Designing a minibinder for ML2140

The target is ML2140, an uncharacterized HTH-type transcriptional regulator from Mycobacterium leprae.

Target sequence: MLDSDARLASDLSLAVMRLARQLRFRNPQSPVSLSQLSALTTLANEGAMTPGALAIRERVRPPSMTRVIASLADMGFVDREPHPVDGRQVLVSVSQSGAELVKAARRARQEWLVERLMTLNSDKRDILRNAADLILELIDESP

Starting binder sequence: SFSYRFYLITKFAAVYDLKYDEAIENGDKVKAAKANSYYDEFYDAAKARDNKGALKVLIKIESL

Co-folded model of the target and the binder:
């Protein structure tokens, strides 16, 4: 492995880590954690599902998802109902206030990023567009 | 080395996400603030390519 390639890989990982944190702080008054927001966003976009299905989609262990759902329910961001087919199971859905939280978080992140991009000239914005495309291509083609 | 730097960065990111999420879920504002302070310290060390400094911060946040 060339040292220049190892440097590029580490520089990219640092840049991605930093960007992700900056996006996280665009809603500093958020009452929820990143994992809670992720689960809530999945419910908002994909609809109601069981805790087991949500755990699979979030790639977390079932006990962790149970705690996330309980916390969201306590804050009023999700509703839990008996599953219509199998009453032993619980169906979790996003509440109105949960949906509003997801929407506000998305808007805040997008507005901040757009404002940052507007500080760049067209050449630099094109570089970032190409970089985003390449990053997704590399990840999507990964075995 | 840069391979070790890559390991430190990816490991720190994972630990930070876990510790910060735990703090928020528990309402522990002191832990959340401390996790964020370690994040800034780690970023400065990693940006400066100071692997020893970055490792020390990783150890700190792991024990948070």
């Amino acid at each position: 492995m060339l040292d220049s390639d190892a440097r590029l890989a580490s520089d990219l990982s640092l840049a991605v880590m930093r960007l992700a944190r900056q996006l996280r702080f665009r809603n500093p008054q958020s009452p929820v954690s990143l994992s809670q927001l992720s689960a809530l966003t999945t419910l908002a976009n994909e609809g109601a599902m069981t805790p087991g299905a949500l755990a699979i989609r979030e790639r977390v262990r079932p006990p962790s998802m149970t705690r996330v759902i309980a916390s969201l329910a306590d804050m009023g961001f999700v509703d839990r109902e008996p599953h219509p087919v199998d009453g032993r199971q619980v169906l979790v859905s996003v509440s109105q206030s949960g949906a509003e939280l997801v929407k506000a978080a998305r808007r805040a992140r997008q507005e901040w990023l757009v404002e940052r991009l507007m500080t760049l000239n067209s050449d630099k914005r094109d570089i970032l567009r190409n970089a985003a495309d390449l990053i997704l291509e590399l990840i999507d083609e990964s075995p | 080395s840069f391979s070790y730097r890559f390991y430190l960065i990816t490991k720190f990111a994972a630990v930070y996400d876990l510790k910060y999420d735990e703090a928020i879920e528990n309402g522990d504002k002191v832990k959340a603030a401390k996790a964020n302070s370690y994040y800034d310290e780690f970023y400065d060390a990693a940006k400066a390519r100071d692997n020893k400094g970055a490792l020390k911060v990783l150890i700190k946040i792991e024990s948070l």

Every structure and binding outcome here is a computed prediction, and none has been measured.

Is the binder's E25M variant predicted to bind more poorly than the starting design? Yes, more poorly. Glu25, on the binder's first helix, hydrogen-bonds to the target's Ser33 and Ser35 and rests against its Gln36. Methionine cannot replace those bonds, which may be why the candidate has no reliable placement on the target. The starting sequence remains the working design.

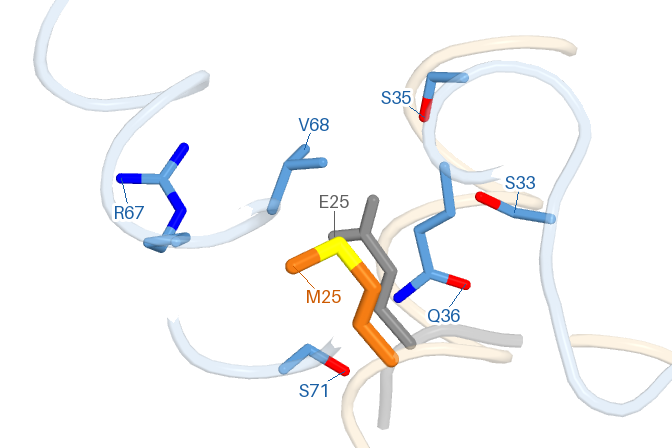
E25M near target Ser33, Ser35, Gln36 and Arg67, with the old side chain in gray, the new one in orange and target residues in blue. Only one of the repeated predictions is pictured each time, with dashes for its possible hydrogen bonds; a bond that most other predictions lack is treated as absent in the text.

Does predicted binding survive Y20Q intact? Yes, essentially intact. Binder Tyr20 lies against the target's Arg24 and Phe25, while glutamine keeps only the Arg24 contact. A few polar contacts shift elsewhere, and the meeting of the two aromatic rings appears dispensable. With no gain, the mutation is left behind.

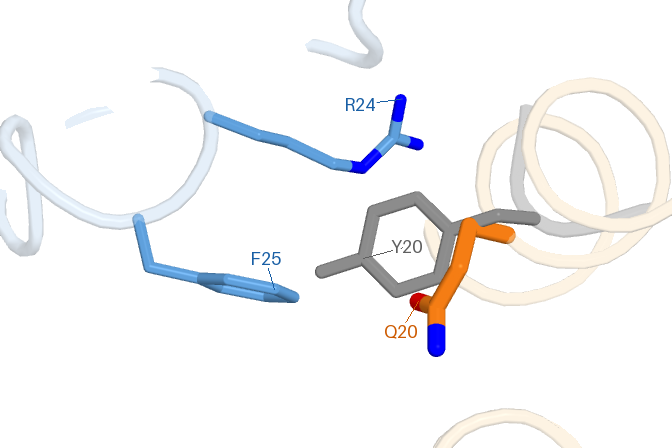
Y20Q beside target Arg24 and Phe25.

Are D21Y, N36Q and A46I together likely to strengthen binding? No, they are predicted to weaken it greatly. Binder Asp21 forms a salt bridge with target Arg24 and hydrogen-bonds to the target's Ser35 side chain and its backbone at Leu34 and Ser35. On the binder's second helix, Asn36 bonds to target Arg21 and Ala46 touches target Leu14. All three replacements are larger and could disturb this fit, but the candidate's placement is uncertain and no single mutation can be blamed.

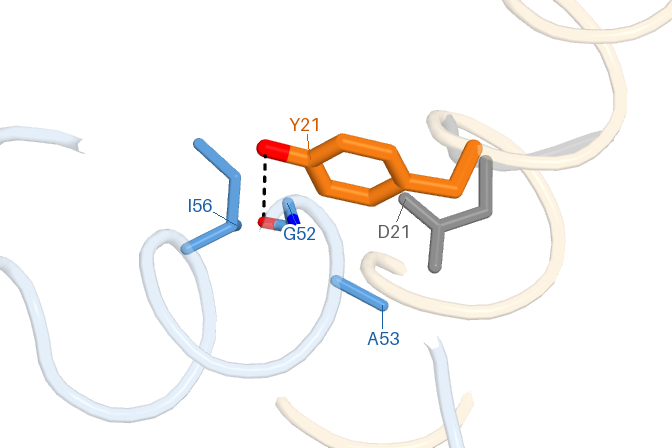
D21Y with target Gly52, Ala53 and Ile56, the previous binder overlaid on the new pose.

Does the candidate with F2E, I9N and F12L bind more tightly than the working design? No, predicted binding is essentially unchanged. Binder Glu2 gives up phenylalanine's contact with target Asp3 but gains hydrogen bonds to target Ser10. Where binder Ile9 packs against the target's Ser10, Ser13 and Leu14, asparagine bonds to the Ser10 backbone and to Ser13 while still touching Leu14. Binder Leu12 settles against target Met17, which phenylalanine only grazes. Gains and losses seem to balance, and the working design stays.

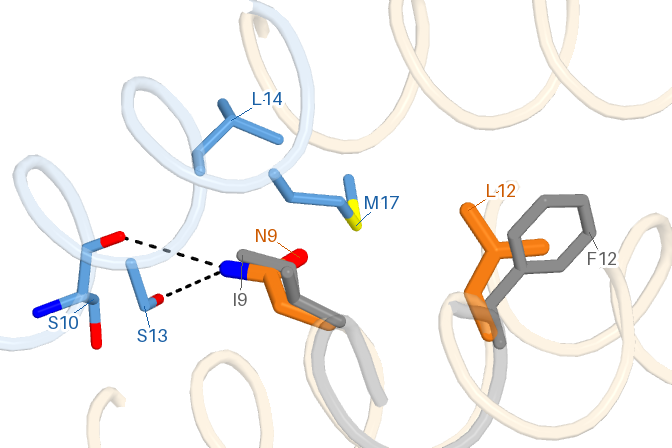
I9N and F12L with target Ser10, Ser13, Leu14 and Met17.

Is the I9T variant a poorer binder than the working design? Yes, it is modelled as poorer. Threonine is shorter and more polar than isoleucine, so it probably covers less of the target's Ser10, Ser13 and Leu14, and it may not reach the hydrogen bonds that asparagine makes. No dependable arrangement of the complex emerges to confirm this.

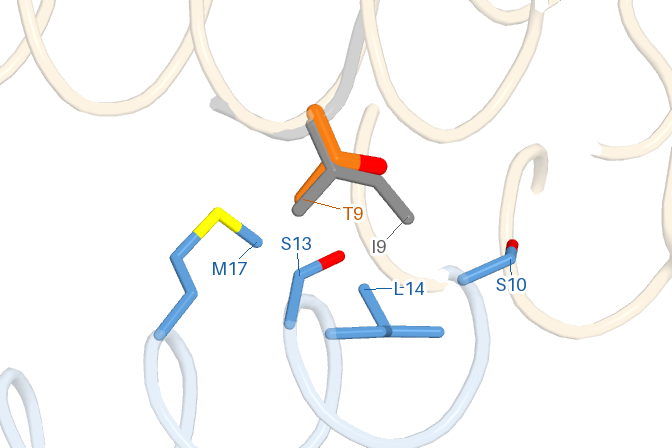
I9T with target Ser10, Ser13, Leu14 and Met17.

Does binding survive Y16Q intact? No, it weakens in the prediction. Binder Tyr16 both lies along target Arg21 and hydrogen-bonds to it. Glutamine can form hydrogen bonds but has no broad ring to support an arginine, a plausible cause of the loss, though its own contacts cannot be assigned with confidence.

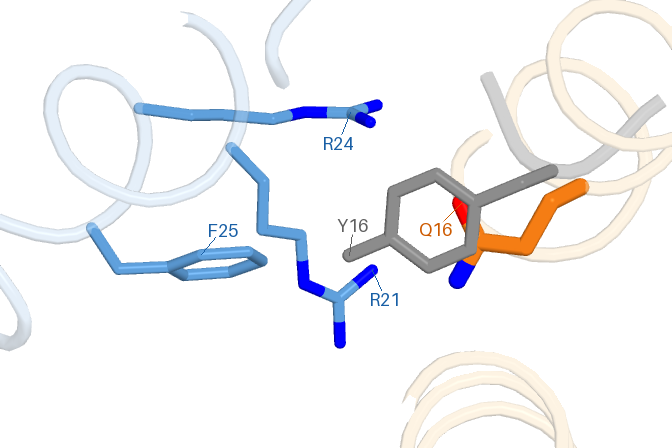
Y16Q with target Arg21, Arg24 and Phe25.

Is combining I9L, Y16D and Y43Q likely to strengthen binding? No, much weaker binding is expected. The binder loses the Tyr16 ring from target Arg21 and the Tyr43 ring from target Leu14 and Arg18, while its position 9 changes shape. The candidate finds no convincing position on the target. Lost packing is a reasonable explanation, but each mutation's share is unknown.

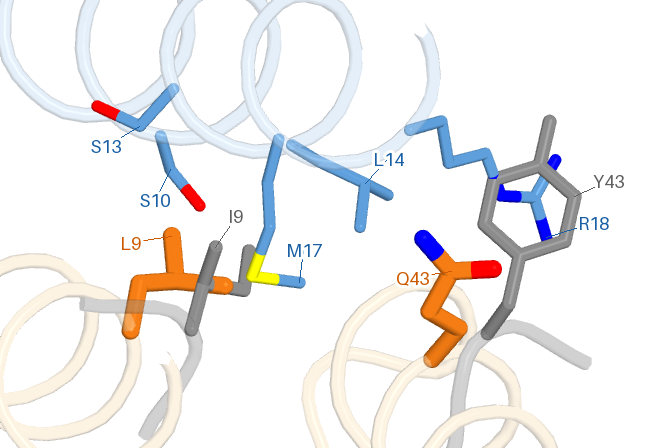
I9L and Y43Q with target Ser10, Ser13, Leu14, Met17 and Arg18.

Does the candidate with D21F, Y43W and A46M hold the target more tightly? No, computed binding is far weaker, and the geometry is unreliable. Phenylalanine cannot make the salt bridge or hydrogen bonds of binder Asp21, and the other two mutations add bulk where the binder already meets target Leu14. Lost bonds, crowding or both could be responsible.

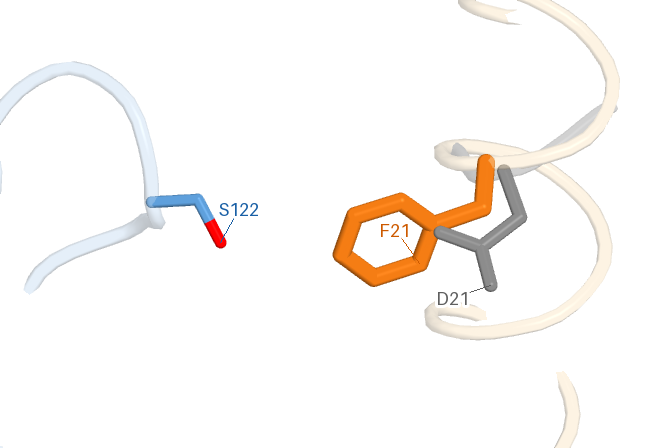
D21F with target Ser122, the previous binder overlaid on the new pose.

Is the N26D variant a poorer binder than the working design? No, it is predicted to be slightly better. Neither asparagine nor aspartate at binder position 26 keeps a lasting contact with the target here, so the contacts do not explain the gain. The added negative charge may suit this arginine-rich face of the target. N26D enters the working design.

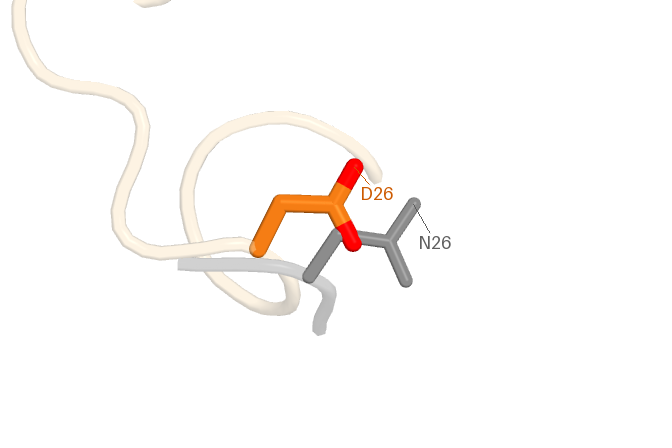
N26D, with no target residue close enough to be drawn.

Does binding survive E25Q intact? No, it is predicted to weaken. In the working design, Glu25 bonds to target Ser33 and touches target Gln36. Glutamine is nearly the same shape but uncharged, and the candidate cannot be placed with confidence. This suggests that the carboxylate, a stronger hydrogen-bond acceptor, helps in this setting.

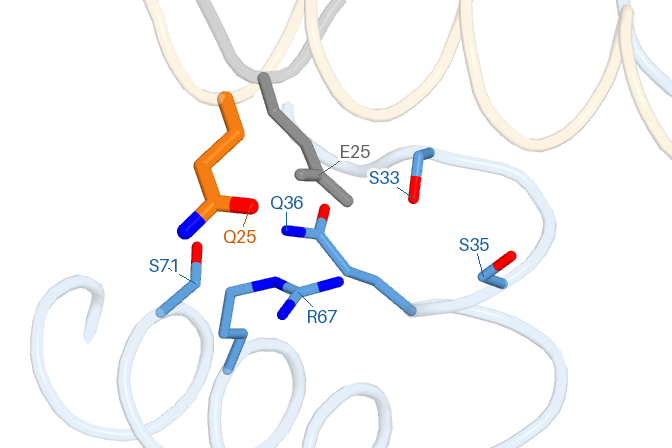
E25Q with target Ser33, Ser35, Gln36 and Arg67.

Is I9A likely to strengthen binding? No, it is expected to weaken it sharply. Binder Ile9 rests on the target's Ser13 and Leu14, and with alanine no trustworthy complex appears. A lone methyl group offers neither isoleucine's packing nor asparagine's hydrogen bonds, so it probably leaves a gap with nothing to compensate.

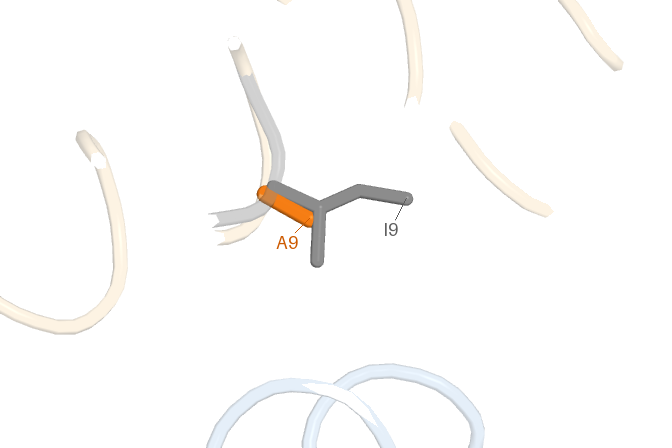
I9A, the previous binder overlaid on the new pose, with no target residue close enough to be drawn.

Does the D17N variant bind the target more tightly than the working design? No, modelled binding is about the same. The salt bridge from binder Asp17 to target Arg24 becomes a hydrogen bond. Elsewhere, binder Glu25 gains a salt bridge to target Arg67 and binder Asp21 loses some contacts. A neutral polar partner seems sufficient at position 17, but the working design keeps aspartate.

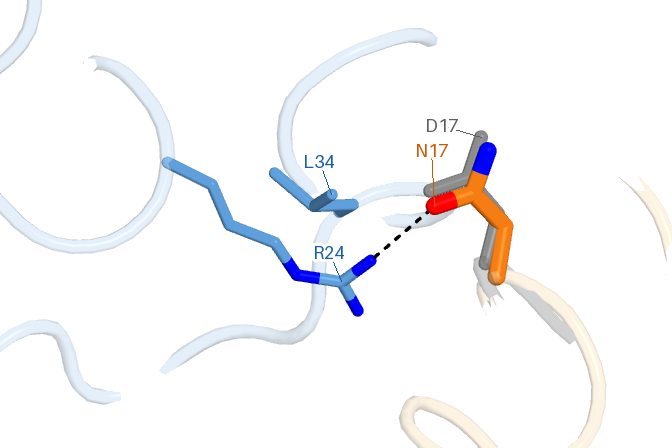
D17N with target Arg24 and Leu34.

Is the N36M variant a poorer binder? Yes, far poorer by prediction, with no well-defined placement. Methionine removes the hydrogen bond from binder Asn36 to target Arg21. That bond also disappears in the Y20Q candidate at no evident cost, so its loss is unlikely to be the whole story. A longer, nonpolar side chain may simply fit badly here.

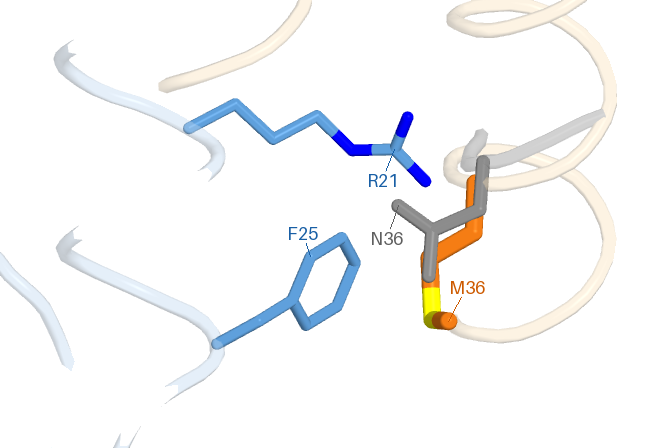
N36M with target Arg21 and Phe25.

Does predicted binding survive Y39F intact? Yes, and it improves. Binder Tyr39 packs against the target's Met17, Arg18 and Arg21 and bonds to the Met17 backbone. Phenylalanine loses the bond but keeps all the packing. Burying a hydroxyl means stripping away its water, and this bond may not repay that cost. Y39F joins N26D in the working design.

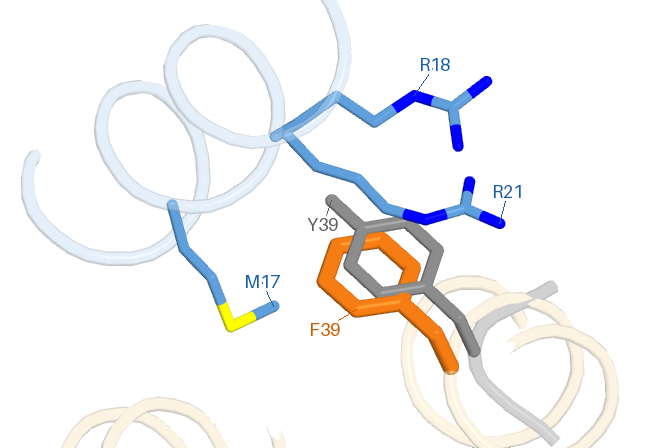
Y39F with target Met17, Arg18 and Arg21.

Is F2Y likely to strengthen binding? No, it is predicted to be neutral. Tyrosine keeps binder Phe2's contacts with the target's Ala6 and Arg7 and also reaches its Asp3, while contacts with target Ser10 and Ser35 slip elsewhere. The extra hydroxyl seems to offer little, and phenylalanine stays.

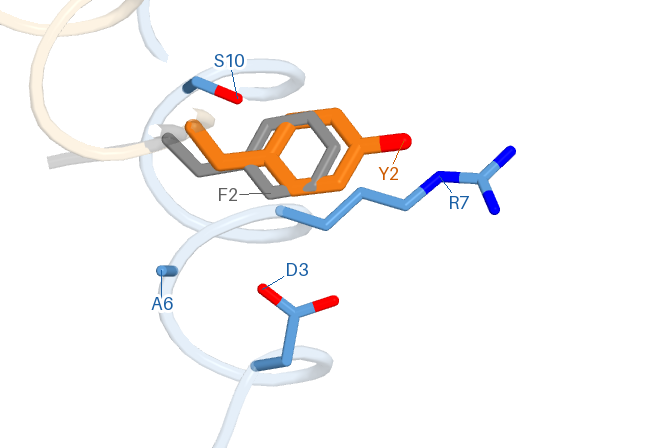
F2Y with target Asp3, Ala6, Arg7 and Ser10.

Does the candidate with L18K, E25M and R49Y bind more tightly than the working design? Yes, it is predicted to bind more tightly. Arg49, in a binder loop, sits close to the like charge of target Arg7. Tyrosine removes that likely repulsion, packs against Arg7 and hydrogen-bonds to both it and target Asp11. Binder Met25 gives up the bond to target Ser33 and lies against the target's Gln36, Arg67 and Val68. Binder position 18 has no persistent target contact before or after.

E25M alone hurts the starting design, so methionine may be useful in these new surroundings, or its cost may be outweighed. The credit cannot be divided, and all three mutations are carried forward.

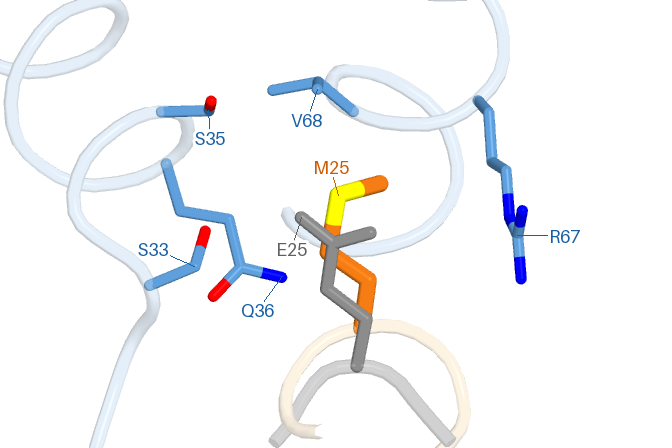
E25M with target Ser33, Ser35, Gln36, Arg67 and Val68.

Is the D26Q variant a poorer binder than the working design? No, it is computed to be equivalent. Binder Asp26 by now forms a salt bridge with target Arg67, whereas glutamine makes no lasting contact. Meanwhile binder Asp21 trades some hydrogen bonds for a salt bridge with target Arg24, which may offset the loss. Asp26 is retained.

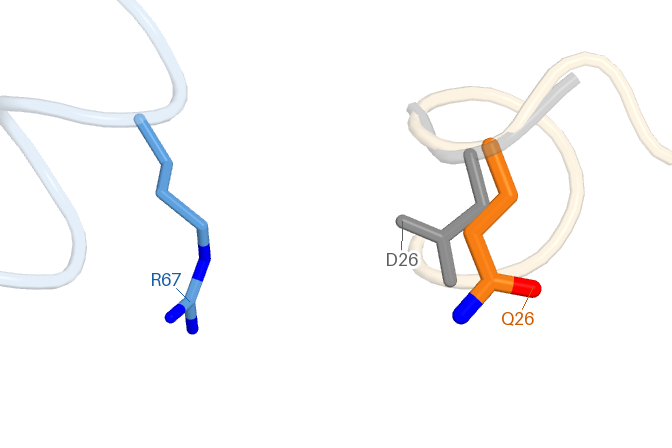
D26Q with target Arg67.

The best design overall carries L18K, E25M, N26D, Y39F and R49Y. It is predicted to bind far better than the starting design, with moderate confidence in the modelled interface.

Final binder sequence: SFSYRFYLITKFAAVYDKKYDEAIMDGDKVKAAKANSYFDEFYDAAKAYDNKGALKVLIKIESL

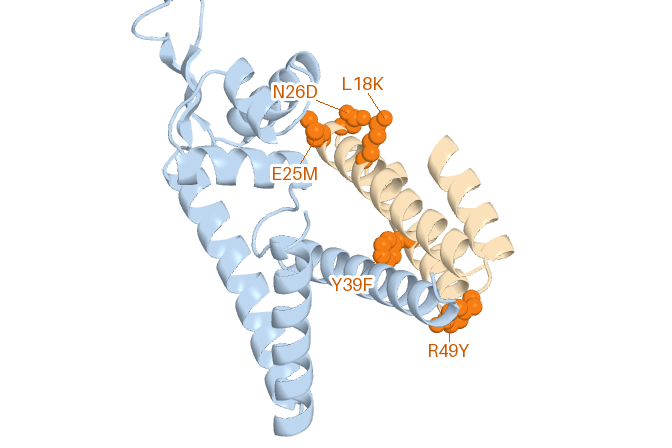
The final complex, with the target in pale blue, the binder in pale orange and the side chains that differ from the start as orange spheres.

The predictions favor a binder that covers the target helix from Ser10 to Arg21 with well-fitted, largely nonpolar side chains. Binder Ile9, Tyr43 and Ala46 meet target Leu14, while binder Ala13, Phe39 and Phe42 meet target Met17. Rings at binder positions 16 and 39 support target Arg21, with phenylalanine preferred over tyrosine at 39. Around this core, the favored design meets the target's Arg24 with binder Asp17, its Ser33 to Ser35 stretch with binder Asp21, and its Arg21 with binder Asp40. Binder Tyr49 and Met25 are favored as part of a combination with Lys18, and binder positions 2, 17, 20 and 26 tolerate the polar replacements tried.

On the binder, the predictions argue against shrinking Ile9 to threonine or alanine, exchanging the Tyr16 ring for glutamine, placing methionine at 36, or removing the charge of Glu25 with no other change. They also disfavor combinations that put an aromatic ring at 21 and extra bulk at 46.